The surface this nanobody covers on HpaR, the homoprotocatechuate degradation operon regulator, is mostly helical. One helix presents alanines, a leucine, a serine and a glutamine, and beside it lie the ends of other helices and short loops.

Target sequence: MARDQAFTHRNLPLLLLKAREALMQNRRPALRAHGLSDQQWRVLRVLAEPAHAAGLDTGTLAREAHLLGPSLTGMLVRMEAAGLVQRERSAEDARRSVVRATPAGAALAASLRQAIEAQYGELEAHIGPQRLTQLYALLDELIALQGSDEEQETEDMTSLASAANPLTGSVA

Starting nanobody: QVQLQESGGGLVQAGGSLRLSCAASGSIGRIIYMGWYRQAPGKQREFVAISFLEVRSDAGSVKGRFTISRDNAKNTVYLQMNSLEPEDTAVYYCNVATRRESYWGQGTQVTVSA

Predicted structure:
Amino acid sequence: MARDQAFTHRNLPLLLLKAREALMQNRRPALRAHGLSDQQWRVLRVLAEPAHAAGLDTGTLAREAHLLGPSLTGMLVRMEAAGLVQRERSAEDARRSVVRATPAGAALAASLRQAIEAQYGELEAHIGPQRLTQLYALLDELIALQGSDEEQETEDMTSLASAANPLTGSVA
Amino acid sequence: QVQLQESGGGLVQAGGSLRLSCAASGSIGRIIYMGWYRQAPGKQREFVAISFLEVRSDAGSVKGRFTISRDNAKNTVYLQMNSLEPEDTAVYYCNVATRRESYWGQGTQVTVSA
């Protein structure tokens, strides 16, 4: 009797993880061909954006690349040794360092971006541009739930348990 | 000043081969990145091949037909192009980057006749 109980909904966090892994399996050959790991590419992609040409401090870079601080520190050492990034002292605060892409790092990012955009072109051809746009919108909505929870949490410090978001549980 | 001189382009029949060269002159520092790109009429410039440190790779559309190599003593990089097809007709460009600077060549025409 109890074993007849089933979840009403699919395991969305696991489905998203599987979808991400499927995309990354197709991405990995291009990253390997450019000598980059997924995490190194996330860092380089952020630094290669025109808005970040002046560089970013390591805290901001960790947030923009969605990486933990300790993981970023070790990765930056390797990327700097490879000539892809460089660290400089901040002009505003010499106690802080700023990280930016070198010309070699930017060139590598540009060539890899072209390969990755071709993969998106294949995806778009397969599922259609309208459906791809809808997918982006839905993912943005899911991501924004974190922002709404943070705003509610900020406004009501005493209701953490009742504001707990089921989207953050259960997959690990 | 650093200048890049591409050479080795020209007219070739389908199935033929060409070897492109990109020679850097002047005080160019340690070359970290070397890429070959091409641009056909009416198309955007597309990536062809890369040599990054010890890693070498080519684009999927030309995979296995083109081989990148370099001679560090001459500051020269090569693109060996085999089994050429009319669709390979384009202006080919060399992009070279160091820790400090990035350079582009002027381009060399490759024309593959049917």

Numbering runs sequentially along each chain, without an antibody numbering scheme. All structures and binding effects here are computed estimates that experiments would have to confirm.

At the start, the binder's Ile32 and Tyr33 in CDR1, Phe47 in the framework, and Ala97 and Thr98 in CDR3 lie along the target helix from Ala104 to Gln114. CDR2 reaches target Ala33, His34, Leu84 and Leu108. Each candidate is compared with the working design, the best so far, which is initially this one.

## Candidate 1

What does I32V+T98L+R99L do to the starting design?

Prediction: A large loss, with no reliable placement on the target. In the working design, Ile32 rests on target Gly83 and Ala104, Thr98 shares a backbone hydrogen bond with Ala104, and Arg99 bonds to the backbone of target Glu80. Leucine's side chain cannot replace that arginine bond, but the replacements' effects are inseparable here.

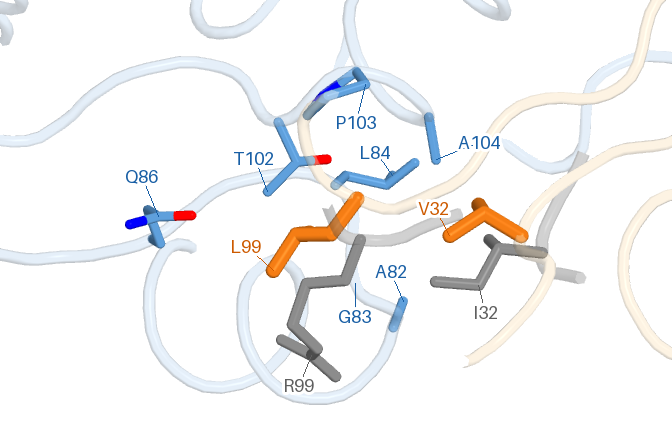
R99L and I32V laid onto the earlier pose near target Gly83, Pro103 and Ala104, with old side chains gray, new ones orange and target residues blue. In every panel, a dashed line is a polar contact in that particular model; some don't hold up in repeat predictions, and the text doesn't count them.

## Candidate 2

How does Y33W fare in CDR1?

Prediction: It is predicted to bind worse. The binder's Tyr33 lies against target Ala104, Ala107, Leu108 and Ser111, whereas the tryptophan version finds no dependable pose. The larger double ring may be hard to fit against this helix.

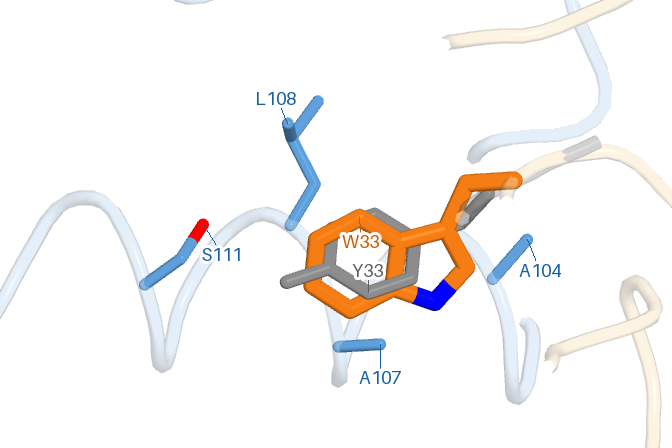
Y33W laid onto the earlier pose beside target Ala104, Ala107, Leu108 and Ser111.

## Candidate 3

What follows from F52I+S102A?

Prediction: A gain is predicted, and this becomes the working design. Binder position 52 keeps target Leu108 but trades Leu84 for His34, remaining hydrophobic. Binder position 102 only grazes target Pro103, as serine or alanine. Neither replacement can be credited alone.

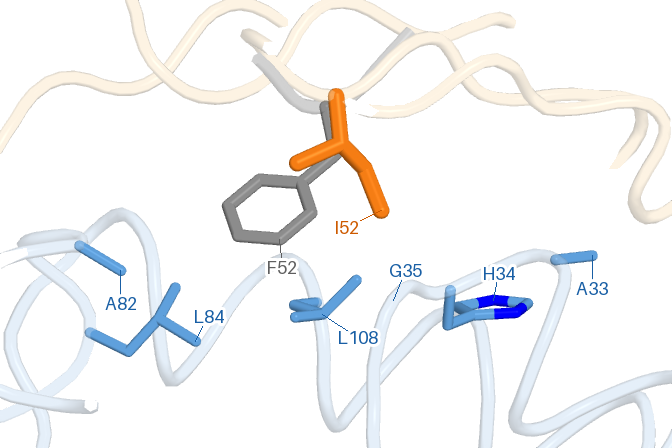
F52I among target His34, Leu84 and Leu108.

## Candidate 4

What happens with T98L by itself?

Prediction: The candidate is predicted to bind far worse, and its position is uncertain. Binder Thr98 bonds to target Ala104 backbone to backbone, which leucine could also do, so the contact alone does not explain the result. Threonine's small, polar, branched side chain may help shape CDR3.

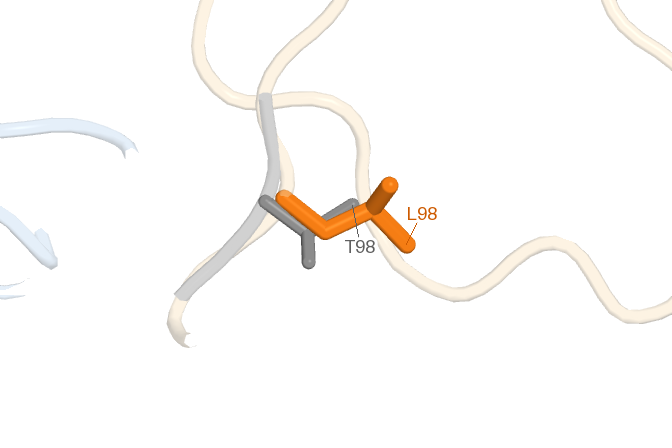
T98L laid onto the earlier pose, with no target residue near enough to draw.

## Candidate 5

Where does Y33F+V55I+S57N lead?

Prediction: To a large predicted loss, without a trustworthy pose. Beforehand, Tyr33 covers target Ala107, Leu108 and Ser111, Val55 touches target Gly35, and Ser57 bonds to the backbone of target Ala33. Removing a ring hydroxyl or lengthening either CDR2 side chain could disturb that fit.

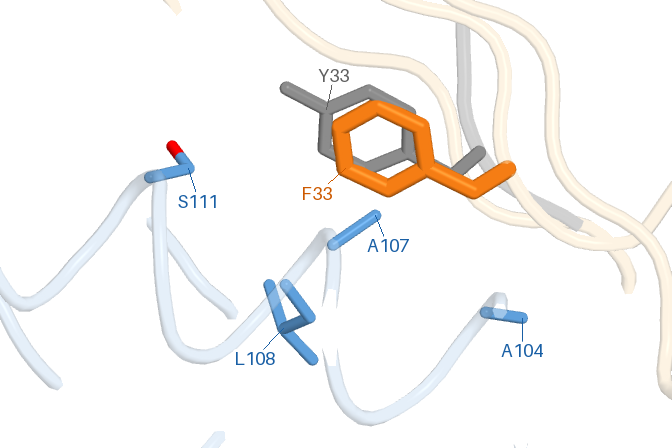
Y33F beside target Ala104, Ala107, Leu108 and Ser111.

## Candidate 6

Does R100K make a difference?

Prediction: Predicted binding is essentially unchanged, and the working design stays. Arginine and lysine both just brush target Pro103 and both are positive, so this CDR3 replacement probably alters little at the interface.

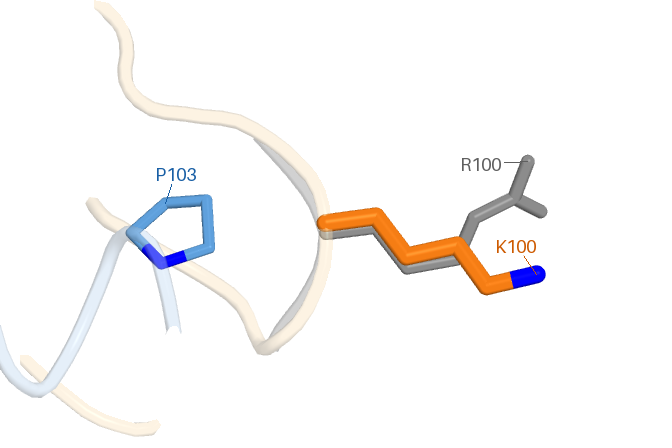
R100K near target Pro103.

## Candidate 7

What is the effect of Y33I?

Prediction: This candidate is predicted to bind far better and is carried forward. Where tyrosine touches target Ala107, Leu108 and Ser111, isoleucine sits on Ala104 and Ala107. The binder's Ile50 shifts from target His34 onto Leu108 and Ser111. Binder Arg30 gains a hydrogen bond to the target's Ala81 backbone, while binder Arg45 loses its backbone bond to target Gln114. A compact hydrophobic side chain seems to suit the flat alanine patch and leave room for Ile50.

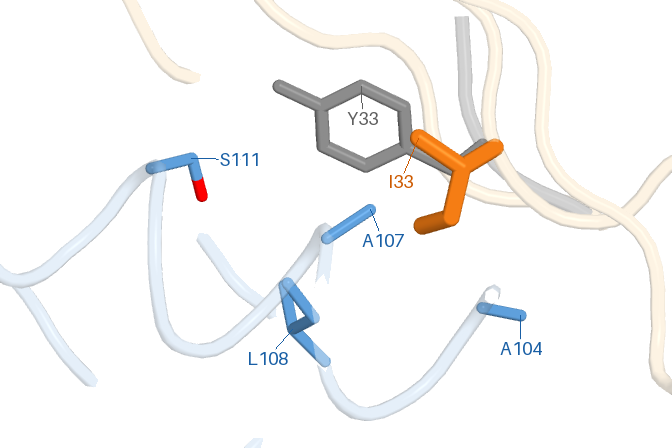
Y33I against target Ala104, Ala107, Leu108 and Ser111.

## Candidate 8

How does the binder respond to I33F+I52F+S57N?

Prediction: A large loss is predicted, and no convincing complex emerges. In the working design, Ile33 meets target Ala104 and Ala107, Ile52 meets target His34 and Leu108, and Ser57 packs and bonds against target Ala33. Phe33 and Asn57 also appear in candidate 5, making both suspects without singling out either.

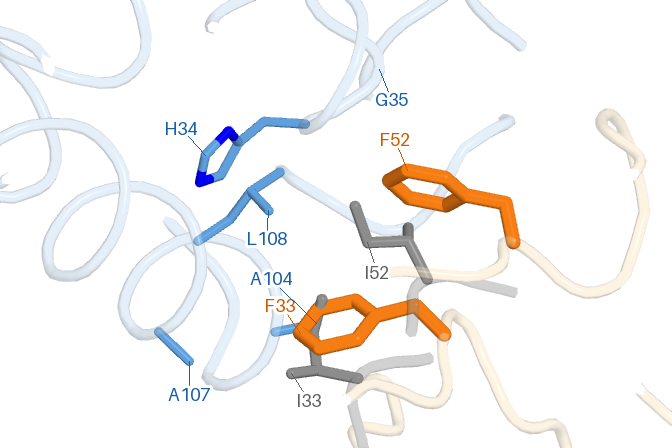
I33F and I52F near target His34, Ala104, Ala107 and Leu108.

## Candidate 9

What comes of I52F+E54D+V55I, all in CDR2?

Prediction: A predicted gain makes this the working design. Phe52 spans target Leu84 and Leu108, while Ile55 adds target His34 to the Gly35 contact. Binder position 54 has no lasting contact either way. Binder Ile33 now reaches target Leu108, Phe47 reaches His34, and Arg99 reaches Gly83, although binder Arg30 loses its bond and Ala59 leaves target Ala33 and His34. Fuller hydrophobic packing may explain the gain, which belongs to the combination.

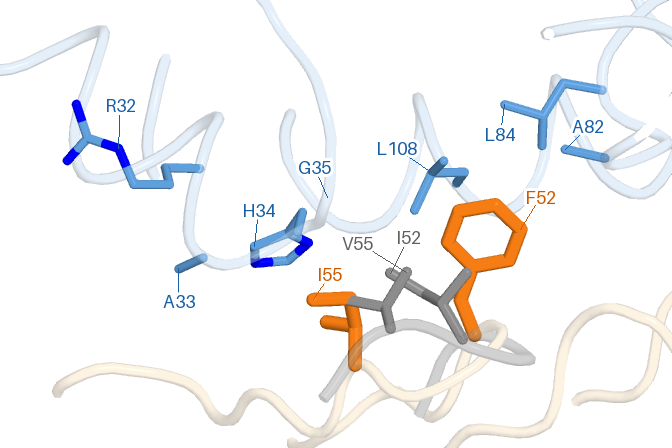
I52F and V55I among target His34, Gly35, Leu84 and Leu108.

## Candidate 10

What would I32H+I50Q bring?

Prediction: It is predicted to bind much worse, with no secure pose. Binder Ile32 covers target Gly83 and Ala104, and Ile50 covers Leu108 and Ser111. These largely nonpolar spots probably offer polar side chains little in return for shedding water.

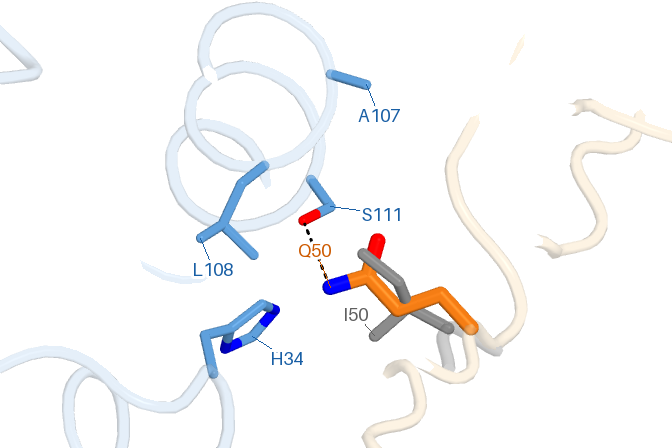
I50Q beside target His34, Leu108 and Ser111.

## Candidate 11

How do the CDR3 replacements R99Y+A102Y perform?

Prediction: The result is a predicted loss. Binder Tyr99 touches target Gly83, Gln86 and Thr102, but lacks arginine's hydrogen bonds to the Glu80 and Ala81 backbone. Binder Tyr102 settles on target Pro103, and Ser57 gains packing on target His34. The extra packing may not repay those bonds, as arginine is well suited to carbonyls exposed at a helix end.

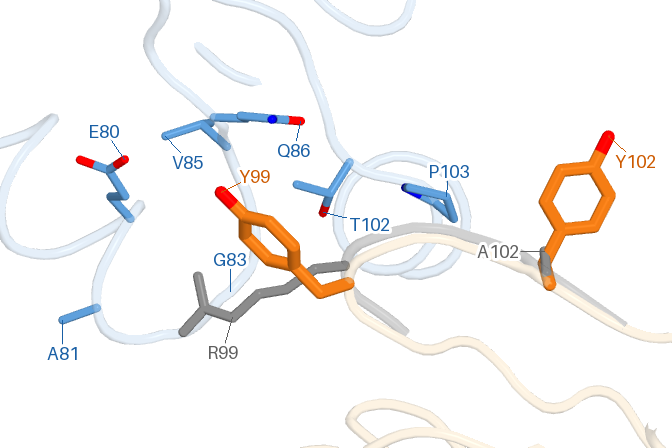
R99Y and A102Y near target Glu80, Ala81, Gln86 and Pro103.

## Candidate 12

What results from I32L+I50A+F52W?

Prediction: A large predicted loss. Binder Leu32 and Trp52 keep their predecessors' partners, but Ala50 leaves target Leu108 and scarcely reaches Ser111. Binder Tyr37 loses its bond to the Ser111 backbone, Phe47 leaves target His34, and Ile55 leaves Gly35. A gap at position 50 or crowding at 52 could be responsible.

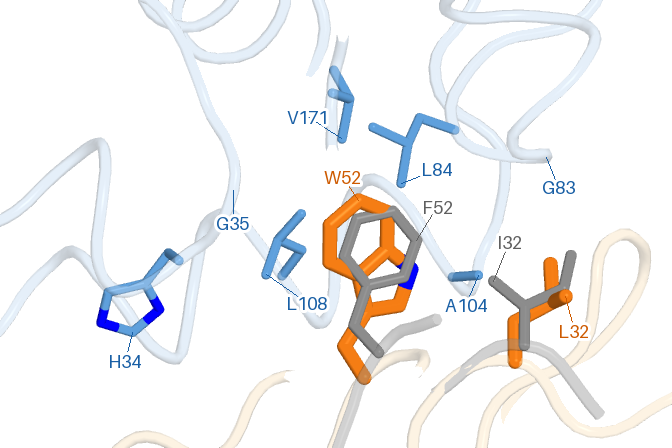
F52W and I32L near target Gly83, Leu84, Ala104 and Leu108.

## Candidate 13

And what about I32S+S57R?

Prediction: Far worse binding is predicted, and the placement is unresolved. Serine withdraws hydrophobic bulk from target Gly83 and Ala104. A long, charged arginine replaces the small binder serine that bonds to target His34. Either could plausibly unsettle the interface.

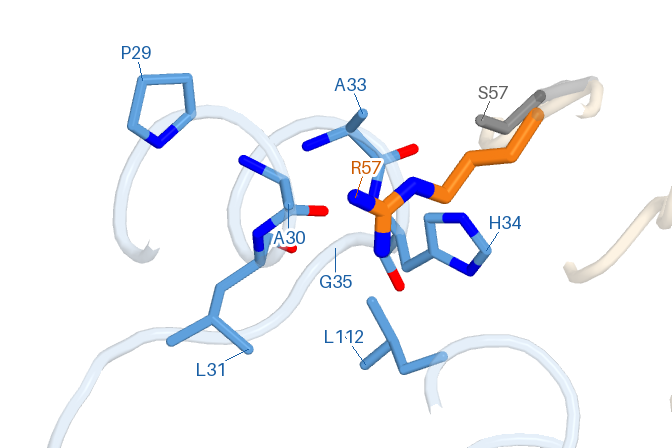
S57R laid onto the earlier pose near target Ala33, His34 and Gly35.

## Candidate 14

How does N95V+R99S+A102F compare?

Prediction: It is predicted to bind worse. Binder position 95 loses its faint touch on target Ala107, which Phe102 now contacts. Ser99 meets target Thr102, giving up Gly83 and the Glu80 and Ala81 bonds. Binder Arg30 bonds to Ala81 and Ser57 packs against target His34, but Tyr37 loses its bond to target Ser111. Losing Arg99 may again matter, though both such candidates with resolved contacts also put a ring at binder position 102.

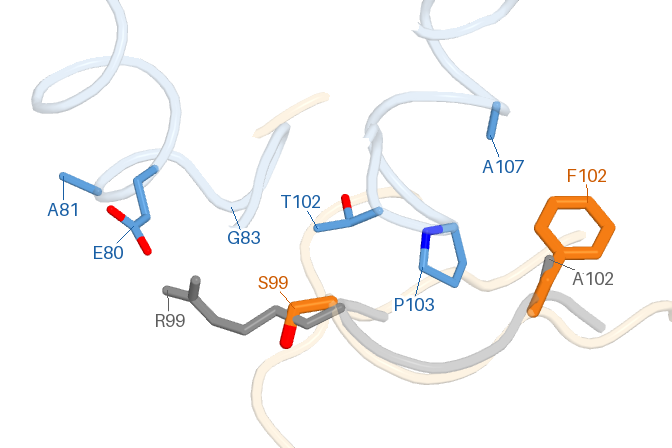
R99S and A102F near target Glu80, Ala81, Thr102 and Ala107.

## Candidate 15

What do the smaller side chains of I50V+F52S do?

Prediction: The predicted loss is large. Binder Val50 retains only target Ser111, and Ser52 has no stable partner, so neither covers target Leu84 or Leu108. Binder Phe47 also leaves target His34. New contacts from Asp54 to target Ala82, and from Ser57 and Ala59 to target Ala33, apparently cannot compensate for uncovering the leucines.

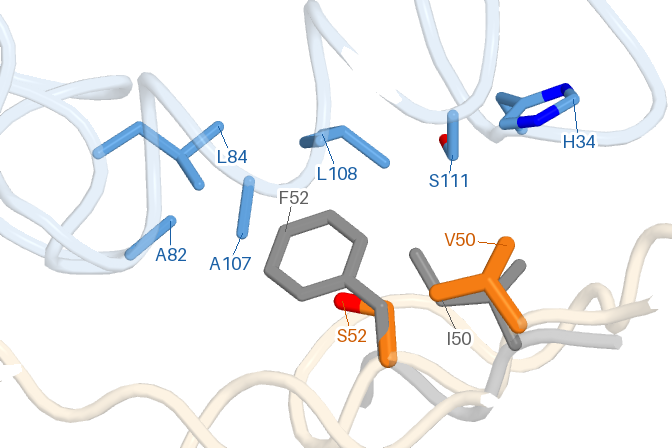
I50V and F52S near target Leu84, Leu108 and Ser111.

## Candidate 16

What changes with I33F+F52Y?

Prediction: This pair is predicted to bind far worse. Both new side chains keep the old partners, yet binder Ile50 moves from target Leu108 to His34, Phe47 leaves His34, and Tyr37 loses its bond to target Ser111. A ring at binder position 33 may displace Ile50, echoing the arrangement before candidate 7. Tyr52's hydroxyl near the leucines could also contribute.

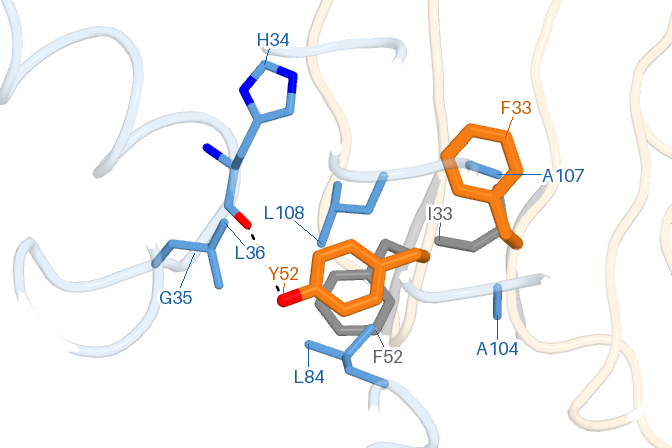
I33F and F52Y beside target Leu84, Ala104, Ala107 and Leu108.

## Candidate 17

What is the outcome of F52Q+R99G+A102P?

Prediction: A large predicted loss, with no credible pose. Polar glutamine replaces the binder's ring on target Leu84 and Leu108, and glycine removes the side chain bonding to target Glu80 and Ala81. Proline, at a position that merely skims target Pro103, may also distort CDR3.

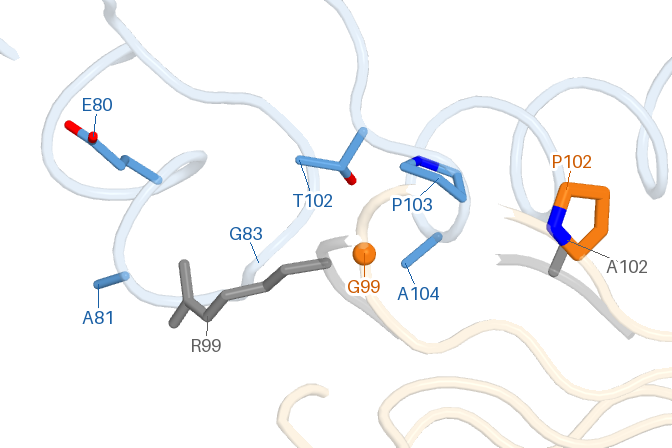
R99G and A102P laid onto the earlier pose near target Glu80, Ala81 and Pro103.

## What this surface favors

The best design is candidate 9, carrying Y33I+E54D+V55I+S102A with the original Phe52 restored. It is predicted to bind far better than the start, and its modelled interface is confident.

Final sequence: QVQLQESGGGLVQAGGSLRLSCAASGSIGRIIIMGWYRQAPGKQREFVAISFLDIRSDAGSVKGRFTISRDNAKNTVYLQMNSLEPEDTAVYYCNVATRREAYWGQGTQVTVSA

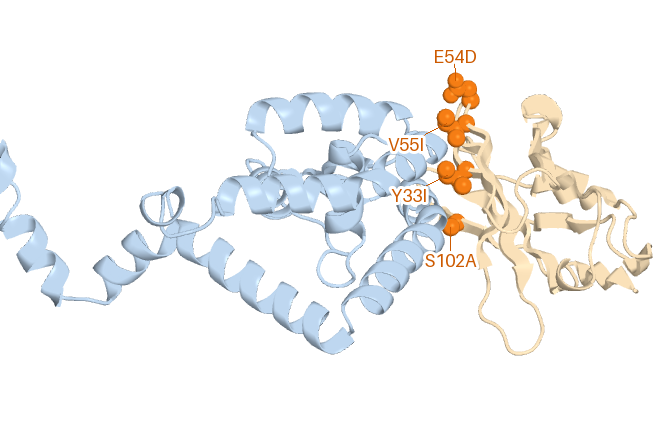
The whole final complex, with the target pale blue, the binder pale orange and side chains that differ from the start as orange spheres.

The predictions favor close hydrophobic coverage of target Ala104, Ala107, Leu108 and Leu84. The clearest preference is for compact isoleucine at binder position 33, ahead of tyrosine or tryptophan. Around it they favor Ile32, Ile50 and a substantial nonpolar side chain at 52, where phenylalanine and isoleucine each appear in a predicted gain. Binder Phe47 and Ile55 extend the packing to target His34.

Hydrogen bonds border this patch: binder Tyr37 to target Ser111, the Phe47 backbone to Gln114, Ser57 to His34, Thr98 to Ala104, and Arg99 to Glu80 and Ala81. Binder position 100 accepts either arginine or lysine.

The predictions argue directly against leucine at binder position 98 and large rings at 33. Less certainly, because these replacements come in combinations, they discourage small or polar side chains at 32, 50 and 52, larger ones at 57, and giving up Arg99.